Researcher: The target is an RNA polymerase sigma-70 region 2 domain-containing protein.

Target sequence: MVRALTKQQSAVAAAVAAVTRSSYGRLLALLAAPSRDIASAEDALADAFERALIHWQADGIPRNPEAWILTVARNRQRDQQRSAGHRLTDPLDGIDWAADEPELAAVPDRRLELMLVCAHPAIDPAVRTPLMLQTVLGVDSATIAKAFAVTPAAMAQRLVRAKRRIRAAGIPFVVPAGRISPSACPLCWRPCTARTRSTGTPTPTRRLPRRCPRRPCTWR

Starting minibinder: MTLKELFFRFKSYEELMIFLKGLKEKYETGESDEEFIERMKSKGIDESLPRGFLEIMREEAKDQ

The two are predicted to dock like this:
Amino acid sequence: MVRALTKQQSAVAAAVAAVTRSSYGRLLALLAAPSRDIASAEDALADAFERALIHWQADGIPRNPEAWILTVARNRQRDQQRSAGHRLTDPLDGIDWAADEPELAAVPDRRLELMLVCAHPAIDPAVRTPLMLQTVLGVDSATIAKAFAVTPAAMAQRLVRAKRRIRAAGIPFVVPAGRISPSACPLCWRPCTARTRSTGTPTPTRRLPRRCPRRPCTWR
Amino acid sequence: MTLKELFFRFKSYEELMIFLKGLKEKYETGESDEEFIERMKSKGIDESLPRGFLEIMREEAKDQ
């Protein structure tokens, strides 16, 4: 009995750690983009990870752990936005995680949008790279502080301020016109010159391969 | 050069993701700047990219 619980607890902790290592920035970008609020998205994601540690021990590790995390975090965000006096949904009630959740690879990858938000001109230049390290890569603020030779408290405060600035300014999670979403395909990585207007319509010599322009890699 | 400009100098999305993973490892292990540059070169990344990133960081650190 005790040995079985210890093995289950280790497997669950390992599965949560694996999702964190492989998918943190991708999950965060998906959660932060609609709200433009990185801090609230971080909170929702942390809540989803905490719930995974409890519920996967009881119910087993879902077939698609990343999708489970994303859905629970999204439900948490909706509950946070609705203050009508009761939860609109229990994130876990009645949901069949085995049936219809797509793998994370099939969901749009919004990490490029998140990276561009971190690099936005409205953000203090000194904080742009630290913010990217924390949000896209999941590097903890103490490690970042060491790299920039500031105290952990000072770095944490600067990161909080930057996230507040992004929310307050309503900085959109978009790729500027003439850029191609990294989730589209490698052929579309570089900015599309066919979107740069001359006085005429785009021509074959100034456009990406037909598949890319006709399938604009959808700035997703 | 800005951080945004650096992102678009990579030759592919795959190359950028390899660099970002390498950068995460650098900060998790305390790897030196020169060791990091050589490791990125060994993965086929033009050394001007990790050097450019480290220069951006150096400039940002002056503004702290």
């Amino acid at each position: 009995m005790v040995r079985a619980l210890t093995k289950q607890q280790s497997a669950v902790a390992a599965a949560v750690a694996a999702v964190t290592r492989s998918s943190y920035g991708r999950l965060l970008a998906l959660l932060a983009a609609p709200s433009r609020d990185i801090a609230s998205a971080e909170d929702a994601l942390a809540d989803a990870f905490e719930r995974a540690l409890i519920h996967w021990q009881a119910d087993g590790i879902p077939r698609n752990p990343e999708a489970w995390i994303l859905t629970v975090a999204r439900n948490r965000q909706r509950d946070q936005q609705r203050s009508a006096g009761h939860r609109l949904t229990d994130p876990l009630d009645g949901i069949d995680w085995a049936a219809d959740e797509p793998e994370l690879a099939a969901v749009p990858d919004r990490r490029l949008e998140l990276m561009l938000v971190c690099a936005h001109p409205a953000i203090d230049p000194a904080v742009r790279t630290p913010l990217m390290l924390q949000t896209v890569l999941g590097v903890d603020s103490a490690t970042i502080a060491k790299a920039f030779a500031v105290t952990p408290a000072a770095m944490a405060q600067r990161l909080v301020r930057a996230k507040r600035r992004i929310r307050a300014a309503g900085i959109p999670f978009v790729v500027p016109a003439g850029r191609i979403s990294p989730s589209a395909c490698p052929l579309c990585w570089r900015p599309c010159t066919a979107r740069t207007r001359s006085t005429g319509t785009p021509t074959p010599t100034r456009r990406l391969p037909r598949r890319c322009p006709r399938r604009p890699c959808t700035w997703r | 050069m800005t951080l945004k400009e650096l992102f678009f100098r990579f030759k592919s999305y795959e190359e950028l993701m390899i660099f970002l993973k390498g950068l995460k490892e650098k900060y998790e292990t305390g790897e030196s700047d020169e060791e990091f540059i050589e490791r990125m070169k060994s993965k086929g990344i033009d050394e001007s990219l990790p050097r450019g990133f480290l220069e951006i960081m150096r400039e940002e650190a002056k503004d702290q």

Modeller: All structures and outcomes here are predictions from a structural model, unverified by measurement.

Researcher: Binder L3 grazes target R128 and T129. Does the L3A mutant hold on more tightly?

Modeller: Seemingly not; its predicted grip loosens, and its placement is uncertain. Leucine may supply useful bulk despite its light contact.

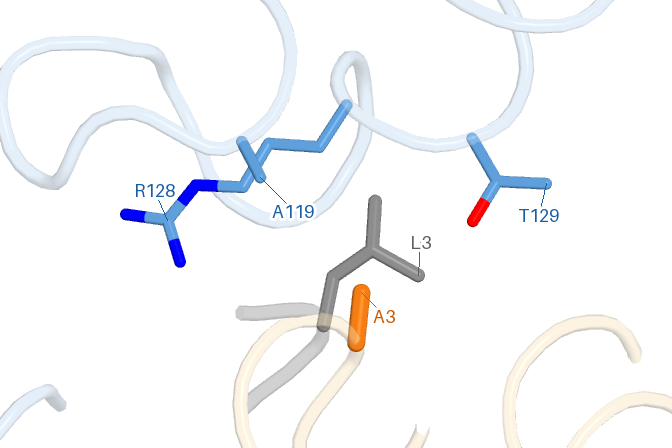
L3A near target A119, R128 and T129, with the old side chain gray, the new one orange and target residues blue. Here and below, any dashes link polar atoms that lie close in one sampled model; the text follows the consensus of the predictions, so the two can differ.

Researcher: L3N/Y27Q also replaces binder Y27, which rests on target L133 and V139. Does it gain or lose affinity against the parent sequence?

Modeller: It loses predicted affinity, with no reliable pose. Polar amides may suit these sites poorly, though neither mutation can be blamed alone.

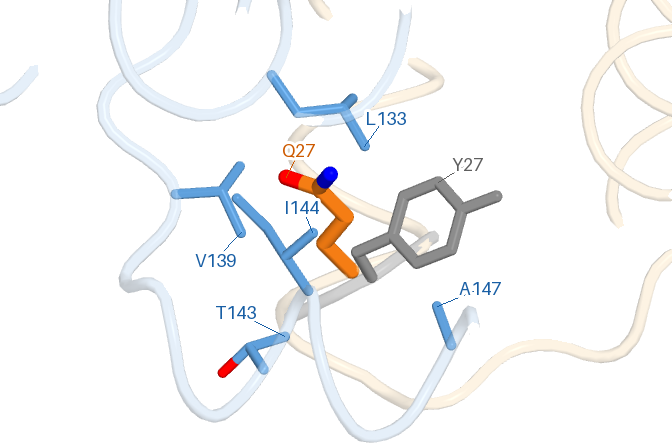
Y27Q overlaid on the parent pose, near target L133 and V139.

Researcher: Binder F10, in a loop, makes a backbone hydrogen bond to target W189. Would F10L hurt the grip?

Modeller: Yes, it is expected to weaken binding, and no clear arrangement emerges. Leucine retains the backbone groups, so that bond doesn't explain the loss.

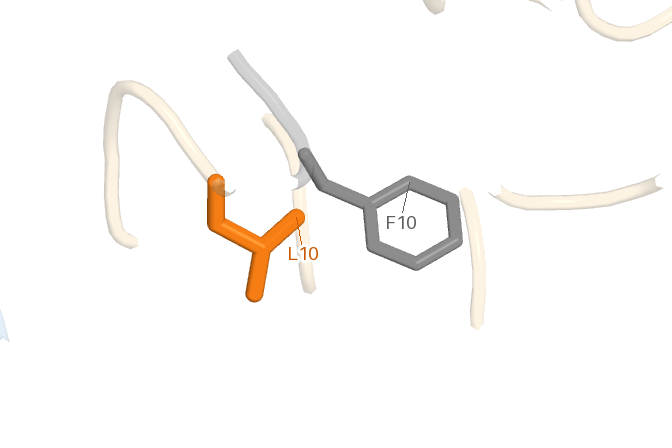
F10L, with no target residue close enough to draw.

Researcher: How's binding affected by F10H, which keeps a ring there?

Modeller: Negatively, in the prediction, and the pose is unresolved. The loop may prefer phenylalanine's larger, nonpolar ring.

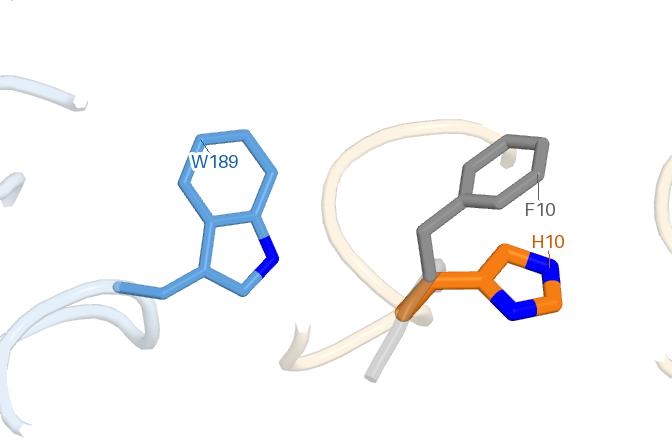
F10H overlaid on the parent pose, near target W189.

Researcher: Binder L16, in helix 2, lies against target M115 and W189. If built, would L16I beat the parent sequence?

Modeller: Probably not; it is predicted to fall short, without a dependable docking position. Isoleucine branches nearer the backbone, so shape may matter alongside hydrophobicity.

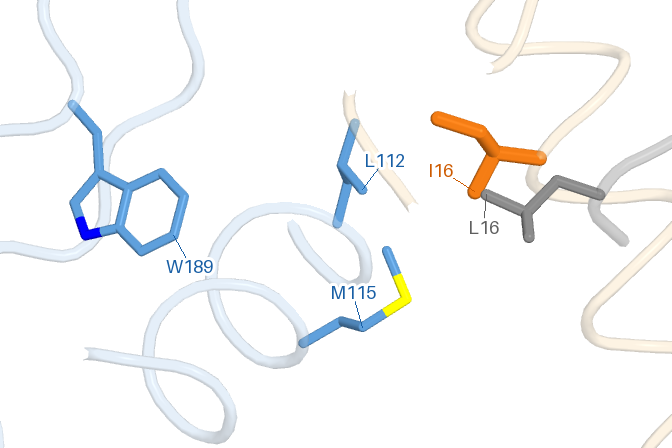
L16I near target L112, M115 and W189.

Researcher: Binder F53, in helix 4, contacts target T129 and M132. Does F53P hold on more tightly?

Modeller: Seemingly not; its modelled grip loosens and the complex is poorly defined. Proline removes the aromatic surface and probably disrupts the helix.

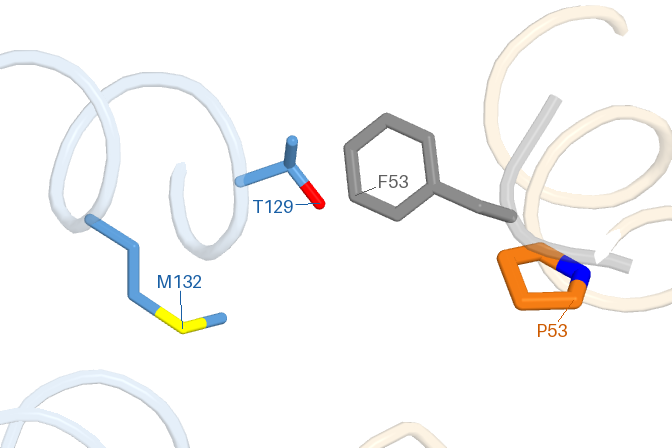
F53P near target T129 and M132.

Researcher: Y27S removes the binder's ring beside target L133 and V139. Explain whether it gains or loses affinity.

Modeller: It loses predicted affinity and cannot be placed reliably. Serine is probably too small and polar for this hydrophobic patch.

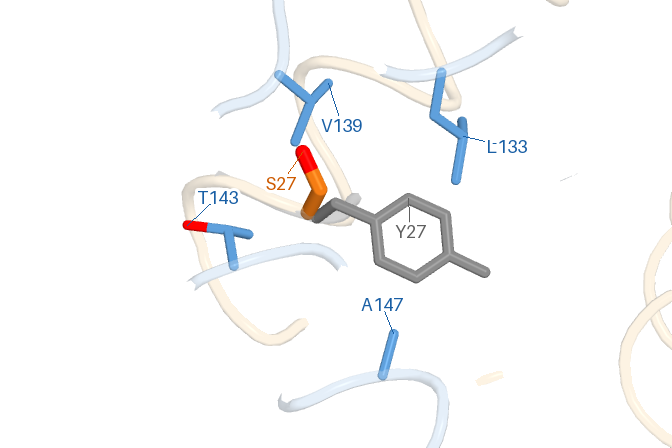
Y27S overlaid on the parent pose, near target L133 and V139.

Researcher: Binder F8 leans on target W189. Would F8W/F53P, pairing a larger ring with that proline, hurt the grip?

Modeller: Yes, predicted binding weakens, leaving the pose in doubt. F53P is already unfavorable alone, so this says little about tryptophan.

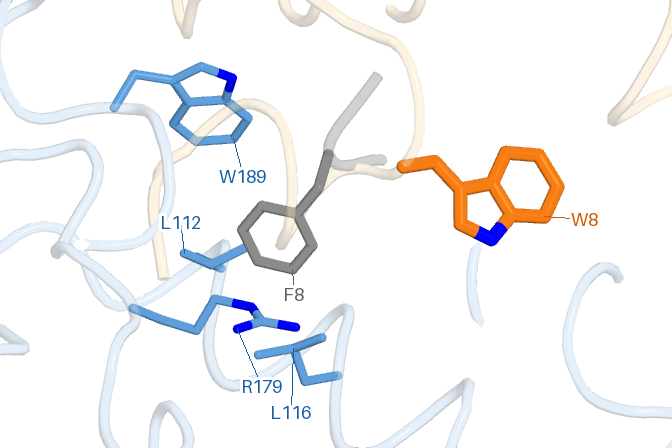
F8W overlaid on the parent pose, near target L116, R179 and W189.

Researcher: Binder L23, in helix 2, meets target L133 and L137. How's binding affected by L23Y?

Modeller: Negatively, according to the model, which finds no convincing fit. Tyrosine may crowd those leucines or bury its hydroxyl without a partner.

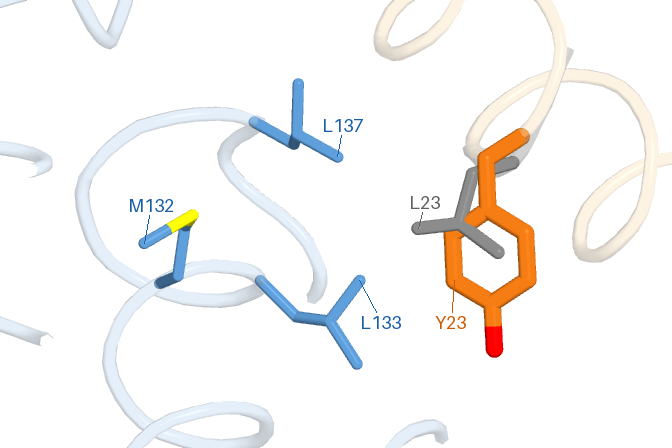
L23Y near target M132, L133 and L137.

Researcher: Binder K4, in helix 1, brushes target L116 and A119. If built, would K4V beat the parent sequence?

Modeller: Probably not; they're predicted to be about even. Valine settles against target L116, while binder L3 and Y13 gain packing with target R128 and D109, respectively. Binder F8 and L16 lose contact with target W189, perhaps cancelling those gains. The starting design remains the parent sequence.

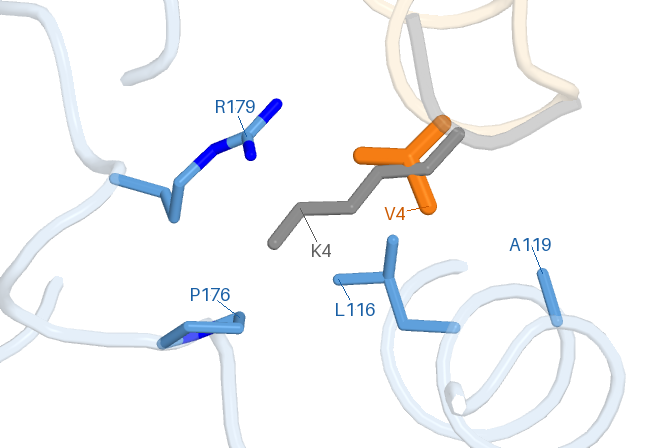
K4V near target L116 and A119.

Researcher: Binder E60 touches target P125 and A126, and hydrogen-bonds to target T129's backbone and side chain. Does E60I hold on more tightly?

Modeller: Seemingly not; its computed grip loosens, with no trustworthy placement. Isoleucine's side chain cannot form those hydrogen bonds, which likely anchor helix 4.

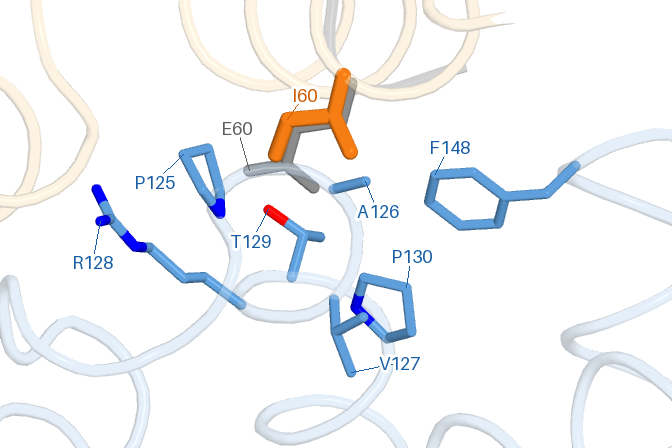
E60I overlaid on the parent pose, near target P125, A126 and T129.

Researcher: In helix 1, binder E5 has no persistent target contact, while F7 sits against target M115 and M132. Explain whether E5K/F7I gains or loses affinity.

Modeller: It gains a great deal of predicted affinity and becomes the parent sequence. Binder K5 also lacks a steady partner, and I7 keeps target M115 but loses M132. Binder L3 gains packing against target R128, as does binder Y13 against target D109. The smaller side chain might improve seating, or the charge reversal might help indirectly; their contributions can't be separated.

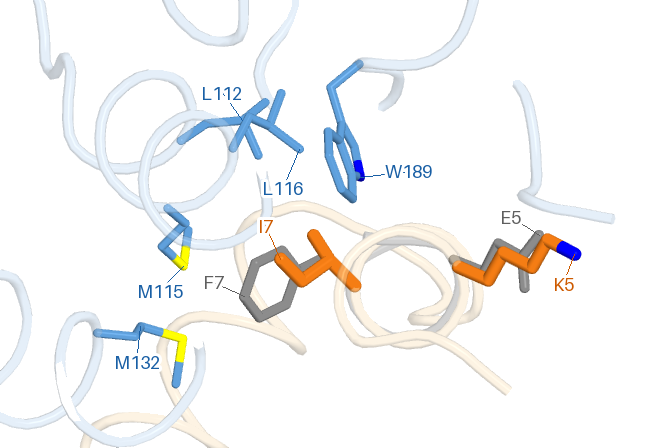
E5K/F7I, with target M115, M132 and W189.

Researcher: Would L16G, removing the binder side chain against target M115 and W189, hurt this new parent's grip?

Modeller: Yes, it is predicted to weaken binding greatly, and the pose becomes uncertain. Glycine probably leaves a cavity and destabilizes helix 2. Together with L16I, this suggests a need for leucine's particular shape.

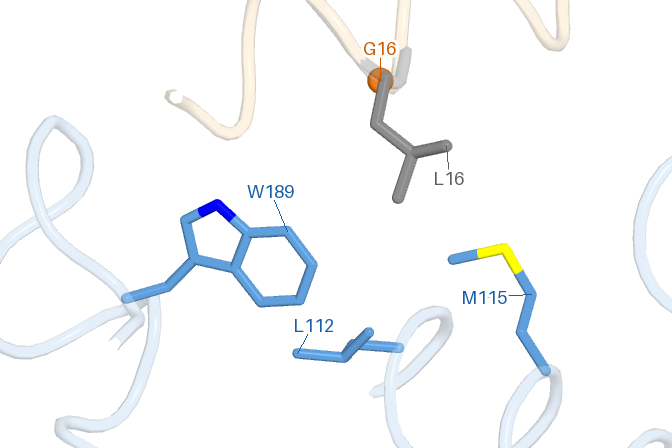
L16G overlaid on the parent pose, near target M115 and W189.

Researcher: Binder F10 now only skims target W219. Binder Y13 contacts target W189 and D109, hydrogen-bonding to the latter. How's binding affected by F10I/Y13D?

Modeller: Very negatively, in the model, with no well-defined complex. Aspartate removes a ring and may repel target D109, but the loss of binder F10 could also contribute.

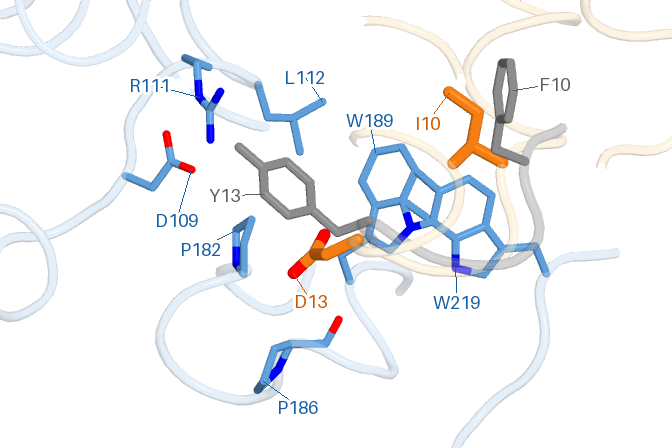
F10I/Y13D overlaid on the parent pose, near target D109, W189 and W219.

Researcher: F10Y just adds a hydroxyl to the binder ring near target W219. If built, would it beat the parent sequence?

Modeller: Probably not; it is predicted to fall far short. The tyrosine makes no lasting target contact. So small a contact change doesn't explain the drop, though phenylalanine may support the binder's own loop.

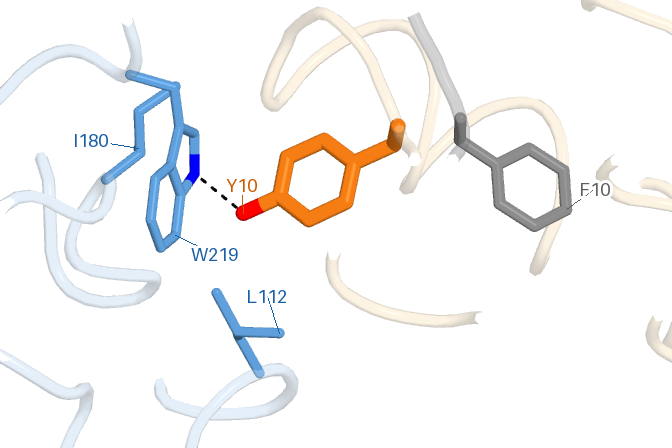
F10Y near target L112, I180 and W219.

Researcher: Binder D63, at the end of helix 4, lightly touches target A126. Does D63N hold on more tightly?

Modeller: Seemingly yes; predicted binding improves, and the mutation joins the parent sequence. Asparagine still only grazes target A126, but binder Q64 gains contact with target F148. Removing the charge may help the helix end settle.

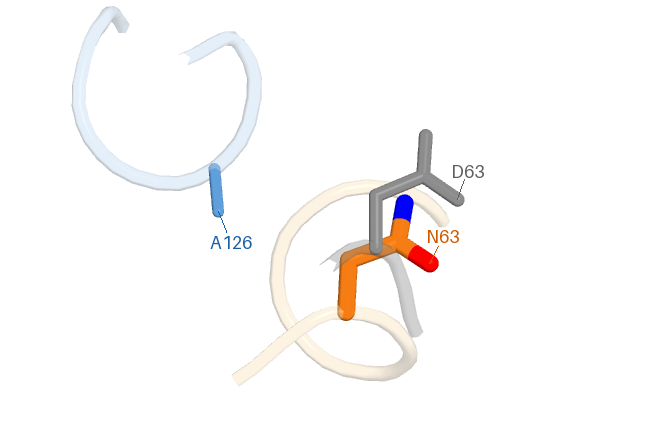
D63N near target A126.

Researcher: Binder Y27 still rests on target L133 and V139. Explain whether Y27L gains or loses affinity.

Modeller: It gains predicted affinity and is carried forward. Leucine keeps target L133, while binder K24 takes up target V139 and binder Y13 adds a hydrogen bond to target R111. Binder L3, I7 and L23 lose contact with target M132, M115 and L137, respectively. Given the serine and glutamine mutants, this site probably needs hydrophobic bulk but not a ring.

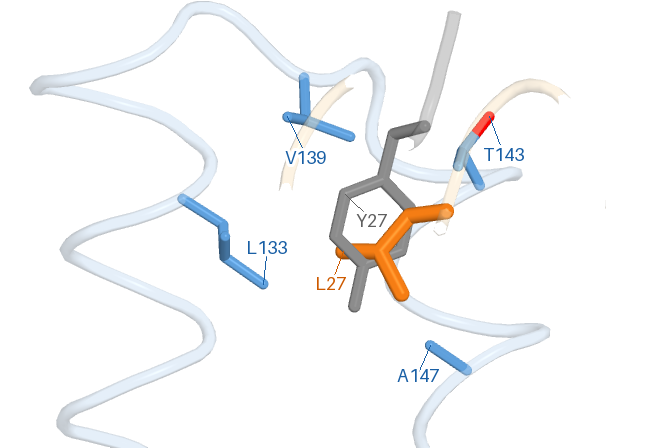
Y27L near target L133 and V139.

Researcher: Which design ranks best overall?

Modeller: E5K/F7I/Y27L/D63N, which is predicted to bind far better than the start.

Its sequence: MTLKKLIFRFKSYEELMIFLKGLKEKLETGESDEEFIERMKSKGIDESLPRGFLEIMREEAKNQ

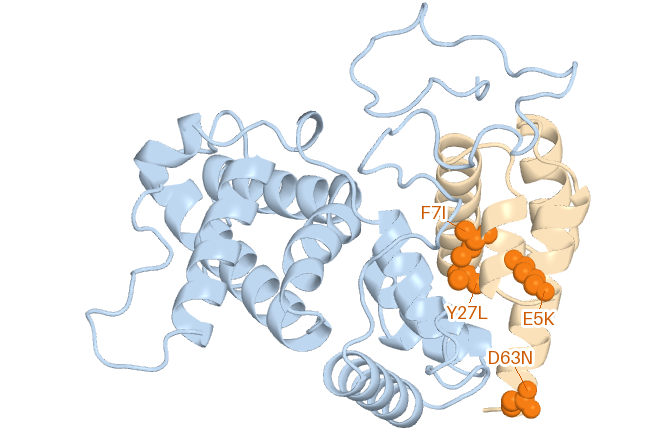
The whole final complex, with the target pale blue, the binder pale orange and the E5K/F7I/Y27L/D63N side chains as orange spheres.

Researcher: What does this target want from a binder?

Modeller: The predictions favor a closely fitted hydrophobic face. Binder L16, M17 and L20 cover target M115; binder L23 and L27 meet target L133; and binder I7, F8, Y13 and L16 surround target W189. In helix 4, binder F53 meets target M132, while binder M57 and A61 lie against target F148.

They also favor hydrogen-bonding side chains around that face: binder Y13 for target D109 and R111, binder K24 for target L137's backbone, binder E60 for target T129, and binder Q64 for target R158 and A126's backbone.

Within the binder, they favor keeping F10, the K5 and I7 pair, and neutral N63. They argue against shrinking L3, reshaping or removing L16's side chain, tyrosine at 23, a small polar residue at 27, proline at 53, and trading E60's hydrogen bonds for hydrophobic bulk.